# A minibinder on the helical face of a DUF5405 protein

The surface covered by this binder belongs to a DUF5405 domain-containing protein from Gammaproteobacteria. It is mostly helical, with contributions from loops and a strand, and it mixes nonpolar side chains with polar and charged ones.

The target sequence: MMLDPIDGVYISGTRFAIQRHVDTENNTIIWRLLSYNRRTRCYSLVCCHSDPWMLAIDLVSYHVQNVKGKGIKTLDVYREAVDIISRRCETAINLLRPETLGGALNV

The starting minibinder, 71 residues long: SIISILALLAFAAQNGYDISSLERFMRRMSAATRRRIADHFEEFTRRSFHDPEVRRRGLNIVRRVRALRGQ

Modelled complex:
Amino acid sequence: MMLDPIDGVYISGTRFAIQRHVDTENNTIIWRLLSYNRRTRCYSLVCCHSDPWMLAIDLVSYHVQNVKGKGIKTLDVYREAVDIISRRCETAINLLRPETLGGALNV
Amino acid sequence: SIISILALLAFAAQNGYDISSLERFMRRMSAATRRRIADHFEEFTRRSFHDPEVRRRGLNIVRRVRALRGQ
């Protein structure tokens, strides 16, 4: 079992976590995609977005790229896995939103 | 889920897969939802796809989604 990163949520079934980072110097919110390395037991930054939904798309895309069976020519084979992981991303993002975190003024 | 559809569209652009089944699914959505999908996918395509061929496929997908009409 992997531990969640600070201000972040591990996305079960993947190696990825979503982190909400508040840059107080620039008064901005940056959403970070993190990848867990089981060998080092550390998270590494993969990418950032100001829009958390774009981050979720990257997460699912990176995850699906590792699915075996590239000879399959239809999207139907991947649909269930994509849907499950996407719903987990939505849940994580909603948990990390300012209104869920006690009404931060960054709404 | 909108994220699910966007991820499948991204996968299709990257690999050149046919999106006809996704288009049929999206015709059952509201025009507002289809517009959200197209707008998000255009932003994702411009930000994330650096290979010119993949980017071109992504933008073509955006055009096709915007052209969809509901049932």

Nothing here rests on binding measurements; every structure and outcome is predicted. Each trial mutates the binder and compares it with the parent, meaning the best design so far.

## Binder helices 1 and 3

Trial 1. If the binder carried S4N, in helix 1, would its predicted binding to the target get stronger?

Result: No, it is predicted to weaken instead. Neither the starting design nor this variant can be placed reliably on the target, so contacts cannot explain the drop. The mutation is set aside.

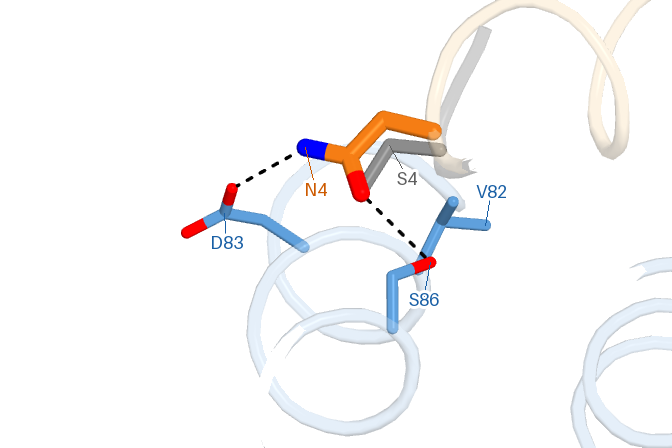
S4N with target V82, D83 and S86, showing the old side chain in gray, the new one in orange and target residues in blue. Each close-up shows one of several predicted models, with close polar atoms joined by dashes; some don't hold up in repeat predictions, and the text doesn't count them.

Trial 2. What does R47E, in helix 3, do to the modelled strength of the complex?

Result: Nothing notable is predicted. The charge at this position flips from positive to negative, but the binder's placement remains uncertain. The starting design stays the parent.

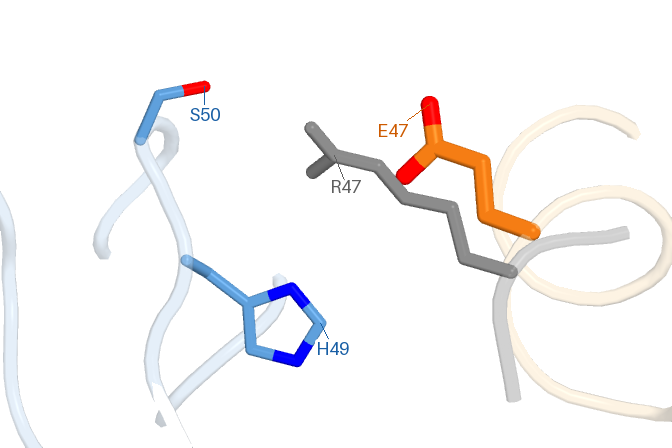
R47E with target H49 and S50.

Trial 3. Does predicted binding survive F44L, also in helix 3, intact?

Result: Yes, it is computed to stay about the same. Leucine keeps the position nonpolar while removing the ring. There is still no dependable arrangement of the complex to interpret, and the mutation is not kept.

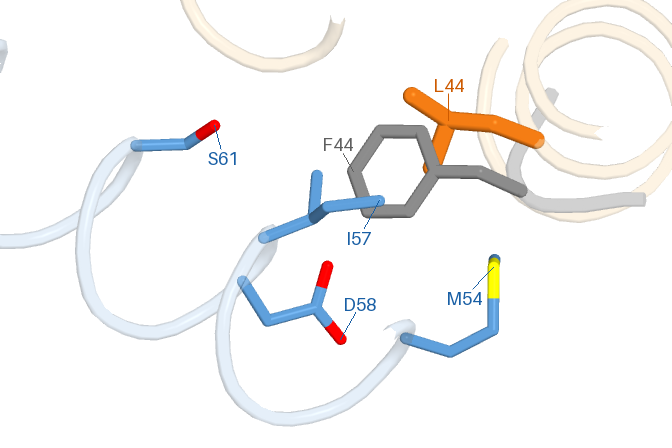
F44L with target M54, I57, D58 and S61.

Trial 4. If F11I were made in helix 1, would predicted binding suffer?

Result: No, it is expected to improve greatly. The binder now takes a well-defined position, with I11 nestled against target S61, Q65, L75 and Y78. A likely reading is that this site accepts a compact, branched hydrocarbon more readily than a broad aromatic ring. This design becomes the parent.

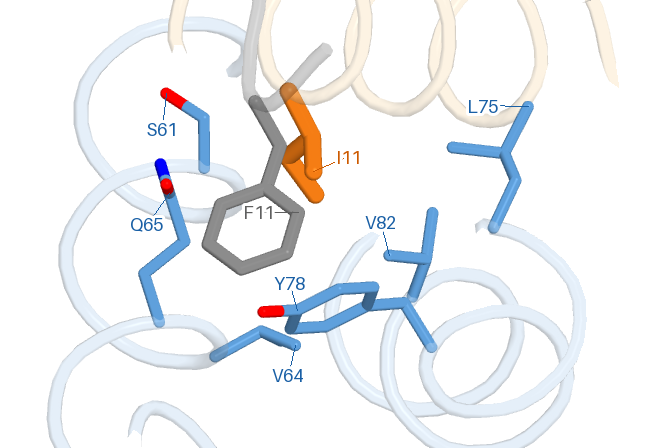
F11I with target S61, V64, Q65, L75, Y78 and V82.

## Along helix 1 and the following loop

Trial 5. What is your best estimate: does A10Y strengthen, weaken or preserve modelled binding?

Result: It weakens it, by this prediction. Binder A10 only grazes target I57 and S61, whereas tyrosine rests against both. Meanwhile, binder I11 loses its contact with target S61, which suggests that the ring crowds its neighbour. Binder E43 also moves away from the like charge of target D51, apparently without compensating. Alanine stays.

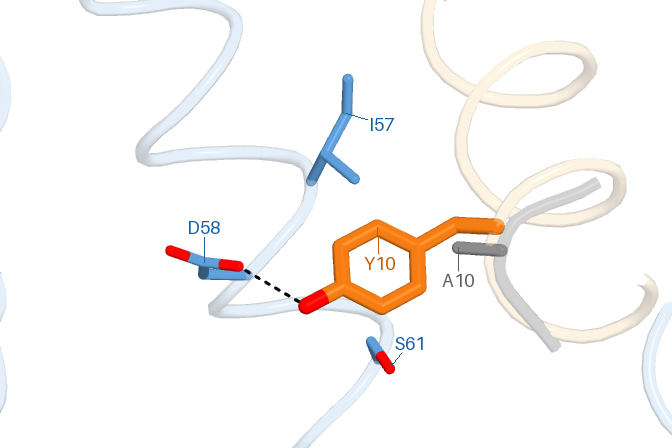
A10Y with target I57, D58 and S61.

Trial 6. Would you say that I3H with L8I hurts or helps predicted binding?

Result: The pair hurts badly in the prediction. In the parent, I3 lies against target W53, A56, S86 and E90, while L8 meets target L75, Y78, R79 and V82. The variant no longer has a reliable placement. Histidine is more polar than isoleucine, and isoleucine branches closer to the backbone than leucine, so either change could spoil the fit. Neither is kept.

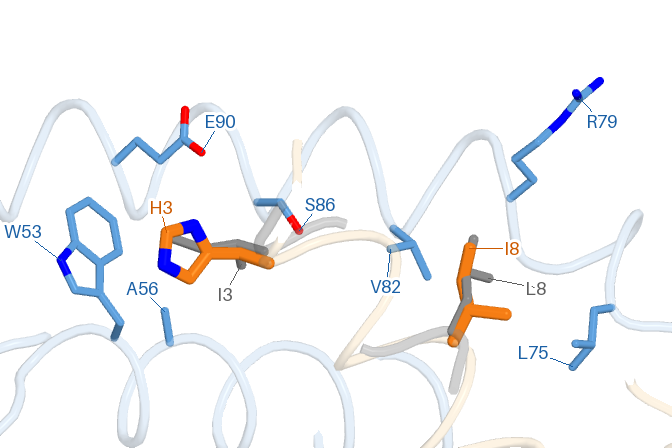
I3H and L8I with target W53, A56, L75, R79, V82, S86 and E90.

Trial 7. If the binder carried S4V, would its modelled binding get stronger?

Result: No, it is predicted to weaken. Binder S4 forms a hydrogen bond with target S86. Valine has no hydroxyl and only brushes target V82, D83 and S86, so it seems to give up a polar interaction for little packing. Serine stays.

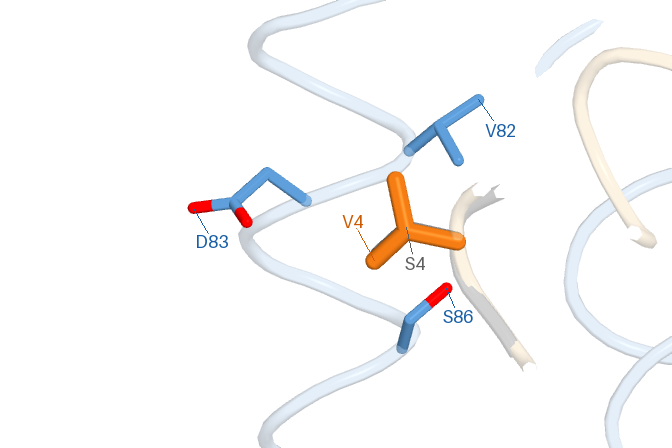
S4V with target V82, D83 and S86.

Trial 8. What does I11Y do to the computed strength of the complex?

Result: It is predicted to weaken it sharply. The fit of isoleucine against target S61, Q65, L75 and Y78 gives way to an uncertain placement of the whole binder. Tyrosine resembles the original phenylalanine, which supports the idea that a ring fits poorly here. The parent keeps I11.

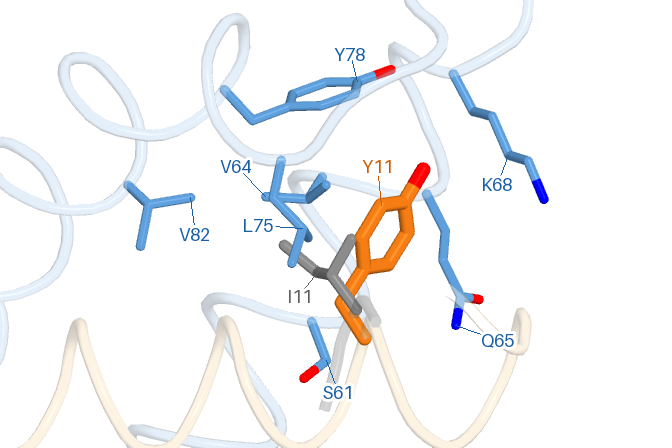
I11Y with target S61, V64, Q65, K68, L75, Y78 and V82.

Trial 9. Does predicted binding survive S4M and the loop mutation Y17W intact?

Result: No, it is computed to weaken greatly. Methionine leans on target V82 and D83 but gives up the hydrogen bond to target S86. Tryptophan, like tyrosine, covers target K73, T74, L75 and Y78, yet loses the hydrogen bond to Y78.

Elsewhere, binder L8 loses contact with target Y78, and binder I11 with target L75. The added bulk may unseat helix 1, though the two mutations cannot be judged separately. Both are dropped.

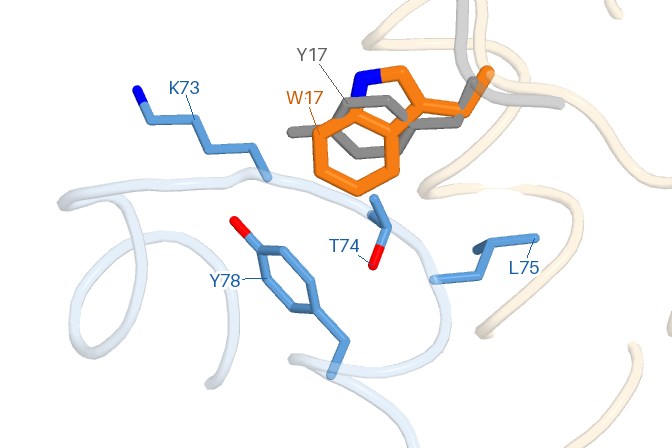
Y17W with target K73, T74, L75 and Y78.

## Helix 3 and the neighbouring helices

Trial 10. If H40M were made in helix 3, would modelled binding suffer?

Result: No, it is actually predicted to improve. Histidine makes only glancing contact with target M54, while methionine settles against it. A flexible, nonpolar chain plausibly suits this greasy partner better than a polar ring does. The new parent carries F11I and H40M.

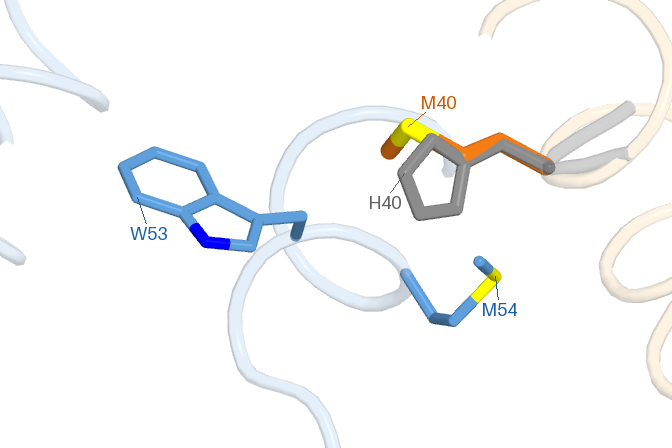
H40M with target W53 and M54.

Trial 11. By your best estimate, does Q14T in helix 1, together with M40Y, strengthen, weaken or preserve predicted binding?

Result: The pair preserves it, by this prediction. Binder Q14 hydrogen bonds to target Q65, which the shorter threonine scarcely reaches. Tyrosine at position 40 keeps the contact with target M54, adds target W53 and D51, and hydrogen bonds to D51.

Binder Y17 also gains contact with target T74, and binder E43 is no longer close to target D51. Gains and losses may cancel, and the parent is unchanged.

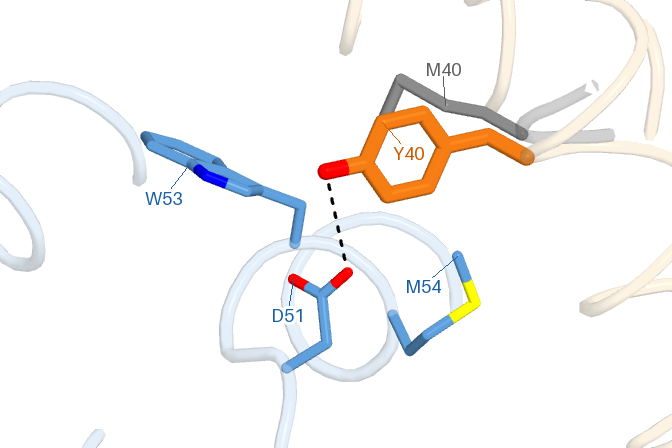
M40Y with target D51, W53 and M54.

Trial 12. Would you say that I11W, together with L22I in helix 2, hurts or helps modelled binding?

Result: The pair is predicted to hurt severely. In the parent, I11 and L22 both touch target L75, whereas the variant has no trustworthy position on the target. Tryptophan is a natural suspect after the other rings at position 11, but L22I is not tested alone and may contribute. Neither is carried forward.

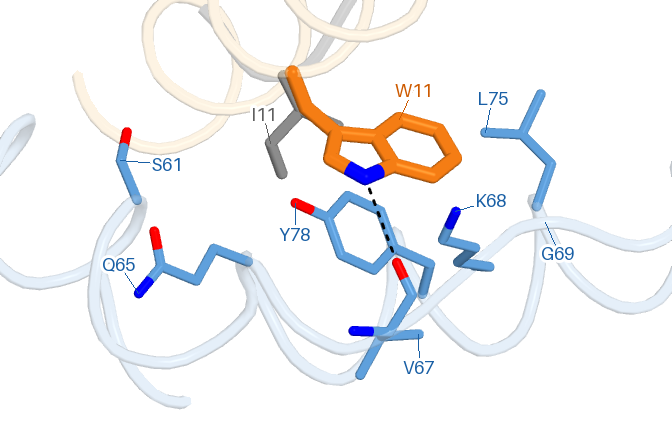
I11W with target S61, Q65, V67, K68, G69, L75 and Y78.

Trial 13. If the binder carried F44R and R47Y, would its predicted binding get stronger?

Result: No, it is expected to weaken instead. Binder F44 lies across target M54, I57 and D58. Arginine keeps I57, forms a salt bridge with D58 and hydrogen bonds to target S61, but leaves M54. At position 47, tyrosine loses the hydrogen bond to target H49 and finds no lasting partner.

Elsewhere, binder I3 gains target A56, binder Y17 gains target T74, and binder E43 moves clear of target D51. The new interactions apparently do not repay the lost ones, though neither mutation can be blamed alone. The parent stands.

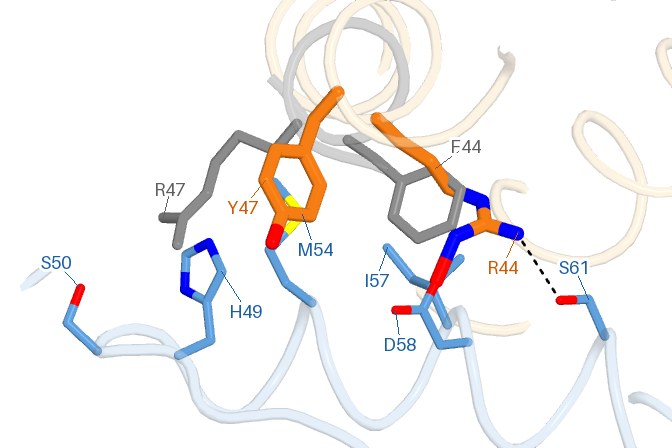
F44R and R47Y with target H49, S50, M54, I57, D58 and S61.

Trial 14. What do F25E, in helix 2, and R47E do to the modelled strength of the complex?

Result: They are predicted to strengthen it. Binder F25 has no consistent target contact, whereas E25 forms a salt bridge with target R79. Glutamate at position 47 hydrogen bonds to target H49, as arginine does. Binder Y17 also picks up target T74, and binder M40 picks up target W53.

The salt bridge is an appealing explanation, but the neutral result for R47E in trial 2 comes from a parent with no settled placement, so credit stays with the pair. Both mutations join the parent.

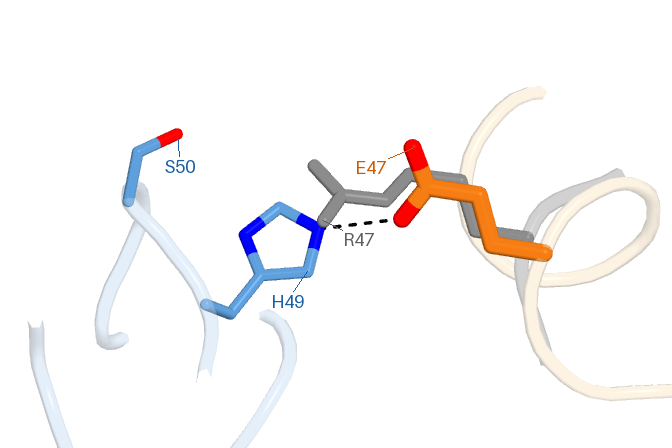
R47E with target H49 and S50.

## Early helix 1 and positions 36 and 40

Trial 15. Does the predicted binding of this parent survive S4N intact?

Result: Yes, it is computed to remain about the same. Serine now hydrogen bonds to target D83 and S86. Asparagine keeps the bond to D83 and rests against target V82, which may offset the loss of S86. The same mutation fares worse in trial 1, so its effect appears to depend on the surrounding design. The parent keeps serine.

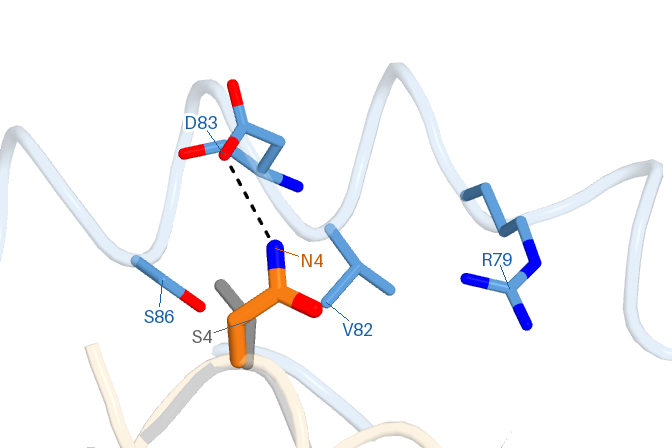
S4N with target R79, V82, D83 and S86.

Trial 16. If A7L and M40Y were made, would predicted binding suffer?

Result: Yes, it is expected to suffer greatly. Binder A7 sits against target V60, while leucine meets target A56, I57, V82 and S86 instead. At position 40, methionine touches target W53, M54 and L105, and tyrosine retains only L105.

Binder S1 and S4 lose their hydrogen bonds to target E90 and D83, respectively, and binder I3 loses contact with target S86. Since M40Y is tolerated in trial 11, leucine may be prying helix 1 away, but no variant isolates it. Both are dropped.

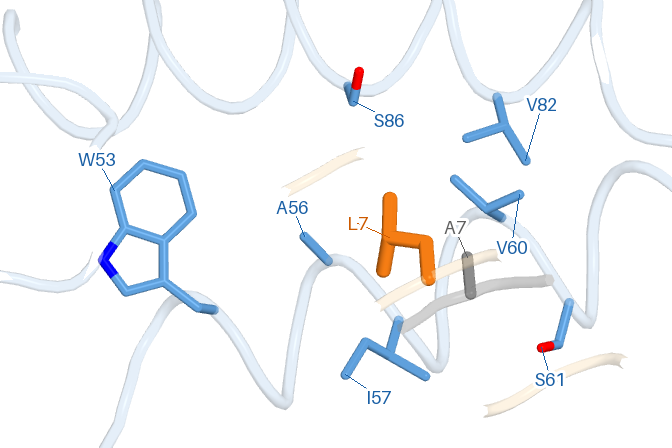
A7L with target W53, A56, I57, V60, S61, V82 and S86.

Trial 17. What is your best estimate: does R36V with M40I strengthen, weaken or preserve modelled binding?

Result: The pair weakens it, by this prediction. Binder R36 hydrogen bonds to the backbone of target A104, and valine makes no persistent contact. Isoleucine only skims target M54 and I57, in place of methionine's fit against target W53, M54 and L105. Both replacements may lack reach, and a new contact between binder I3 and target A56 does not seem to compensate. The parent is retained.

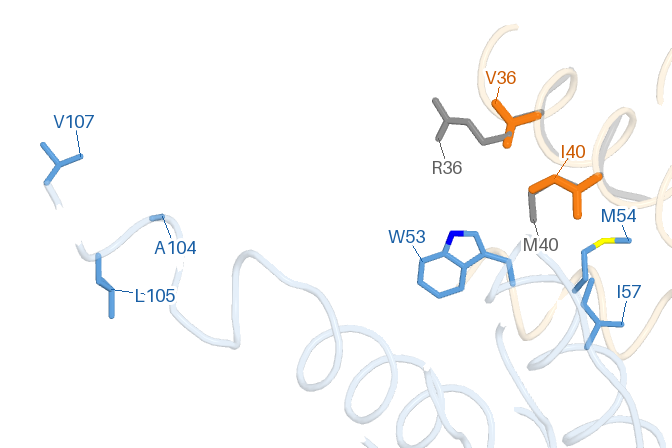
M40I and R36V with target W53, M54, I57, A104, L105 and V107.

Trial 18. Would you say that I3T with L8Q hurts or helps predicted binding?

Result: The pair is computed to hurt greatly. Threonine stays against target S86 and E90 and adds a hydrogen bond to E90, but loses target W53. Glutamine keeps target V82 while giving up target L75, Y78 and R79. Binder S4 also loses its bond to target S86. Together, these polar replacements appear to cost more in packing than a new hydrogen bond returns. Neither is kept.

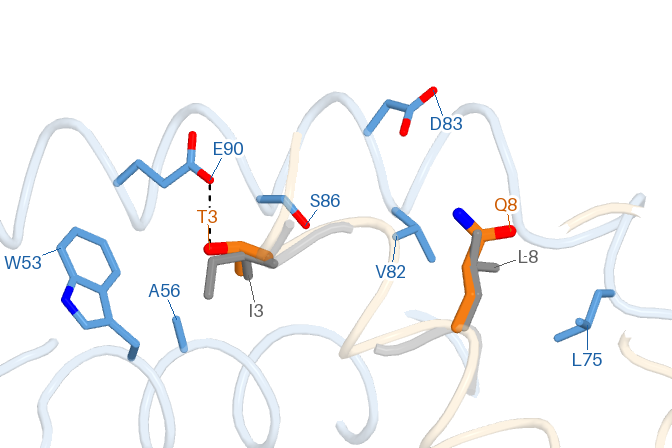
I3T and L8Q with target W53, A56, L75, V82, D83, S86 and E90.

## The whole interface

The best design comes from trial 14 and carries F11I, F25E, H40M and R47E. It is predicted to bind far better than the start, with a confidently modelled interface.

Its sequence: SIISILALLAIAAQNGYDISSLEREMRRMSAATRRRIADMFEEFTRESFHDPEVRRRGLNIVRRVRALRGQ

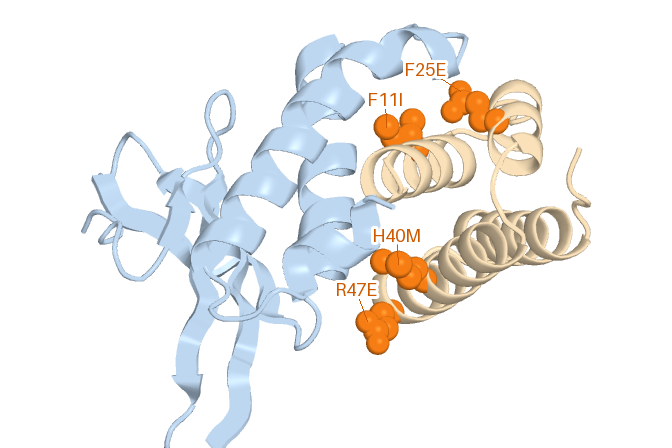
The final complex, with the target in pale blue, the binder in pale orange and side chains that differ from the start as orange spheres.

The predictions favor a closely fitted, largely nonpolar face on binder helix 1. The clearest preference is for isoleucine at position 11, beside target L75 and Y78. Binder I3 and L8 also appear to carry the interface, although they are only tested together. Alanine is favored over tyrosine at position 10 and probably over leucine at 7, while position 4 suits a small polar side chain that can hydrogen bond to target D83 or S86.

Around that helix, the favored design places binder M40 and F44 against the patch around target M54. Polar contacts complete it: binder Y17 with target Y78, binder E25 with target R79, binder R36 with the backbone of target A104, and binder E47 with target H49. Support for these polar contacts, and for F44, comes from paired mutations and is less certain.

The predictions argue against aromatic rings at position 11, extra bulk where helix 1 lies close to the target, and trading established nonpolar packing for new polar contacts.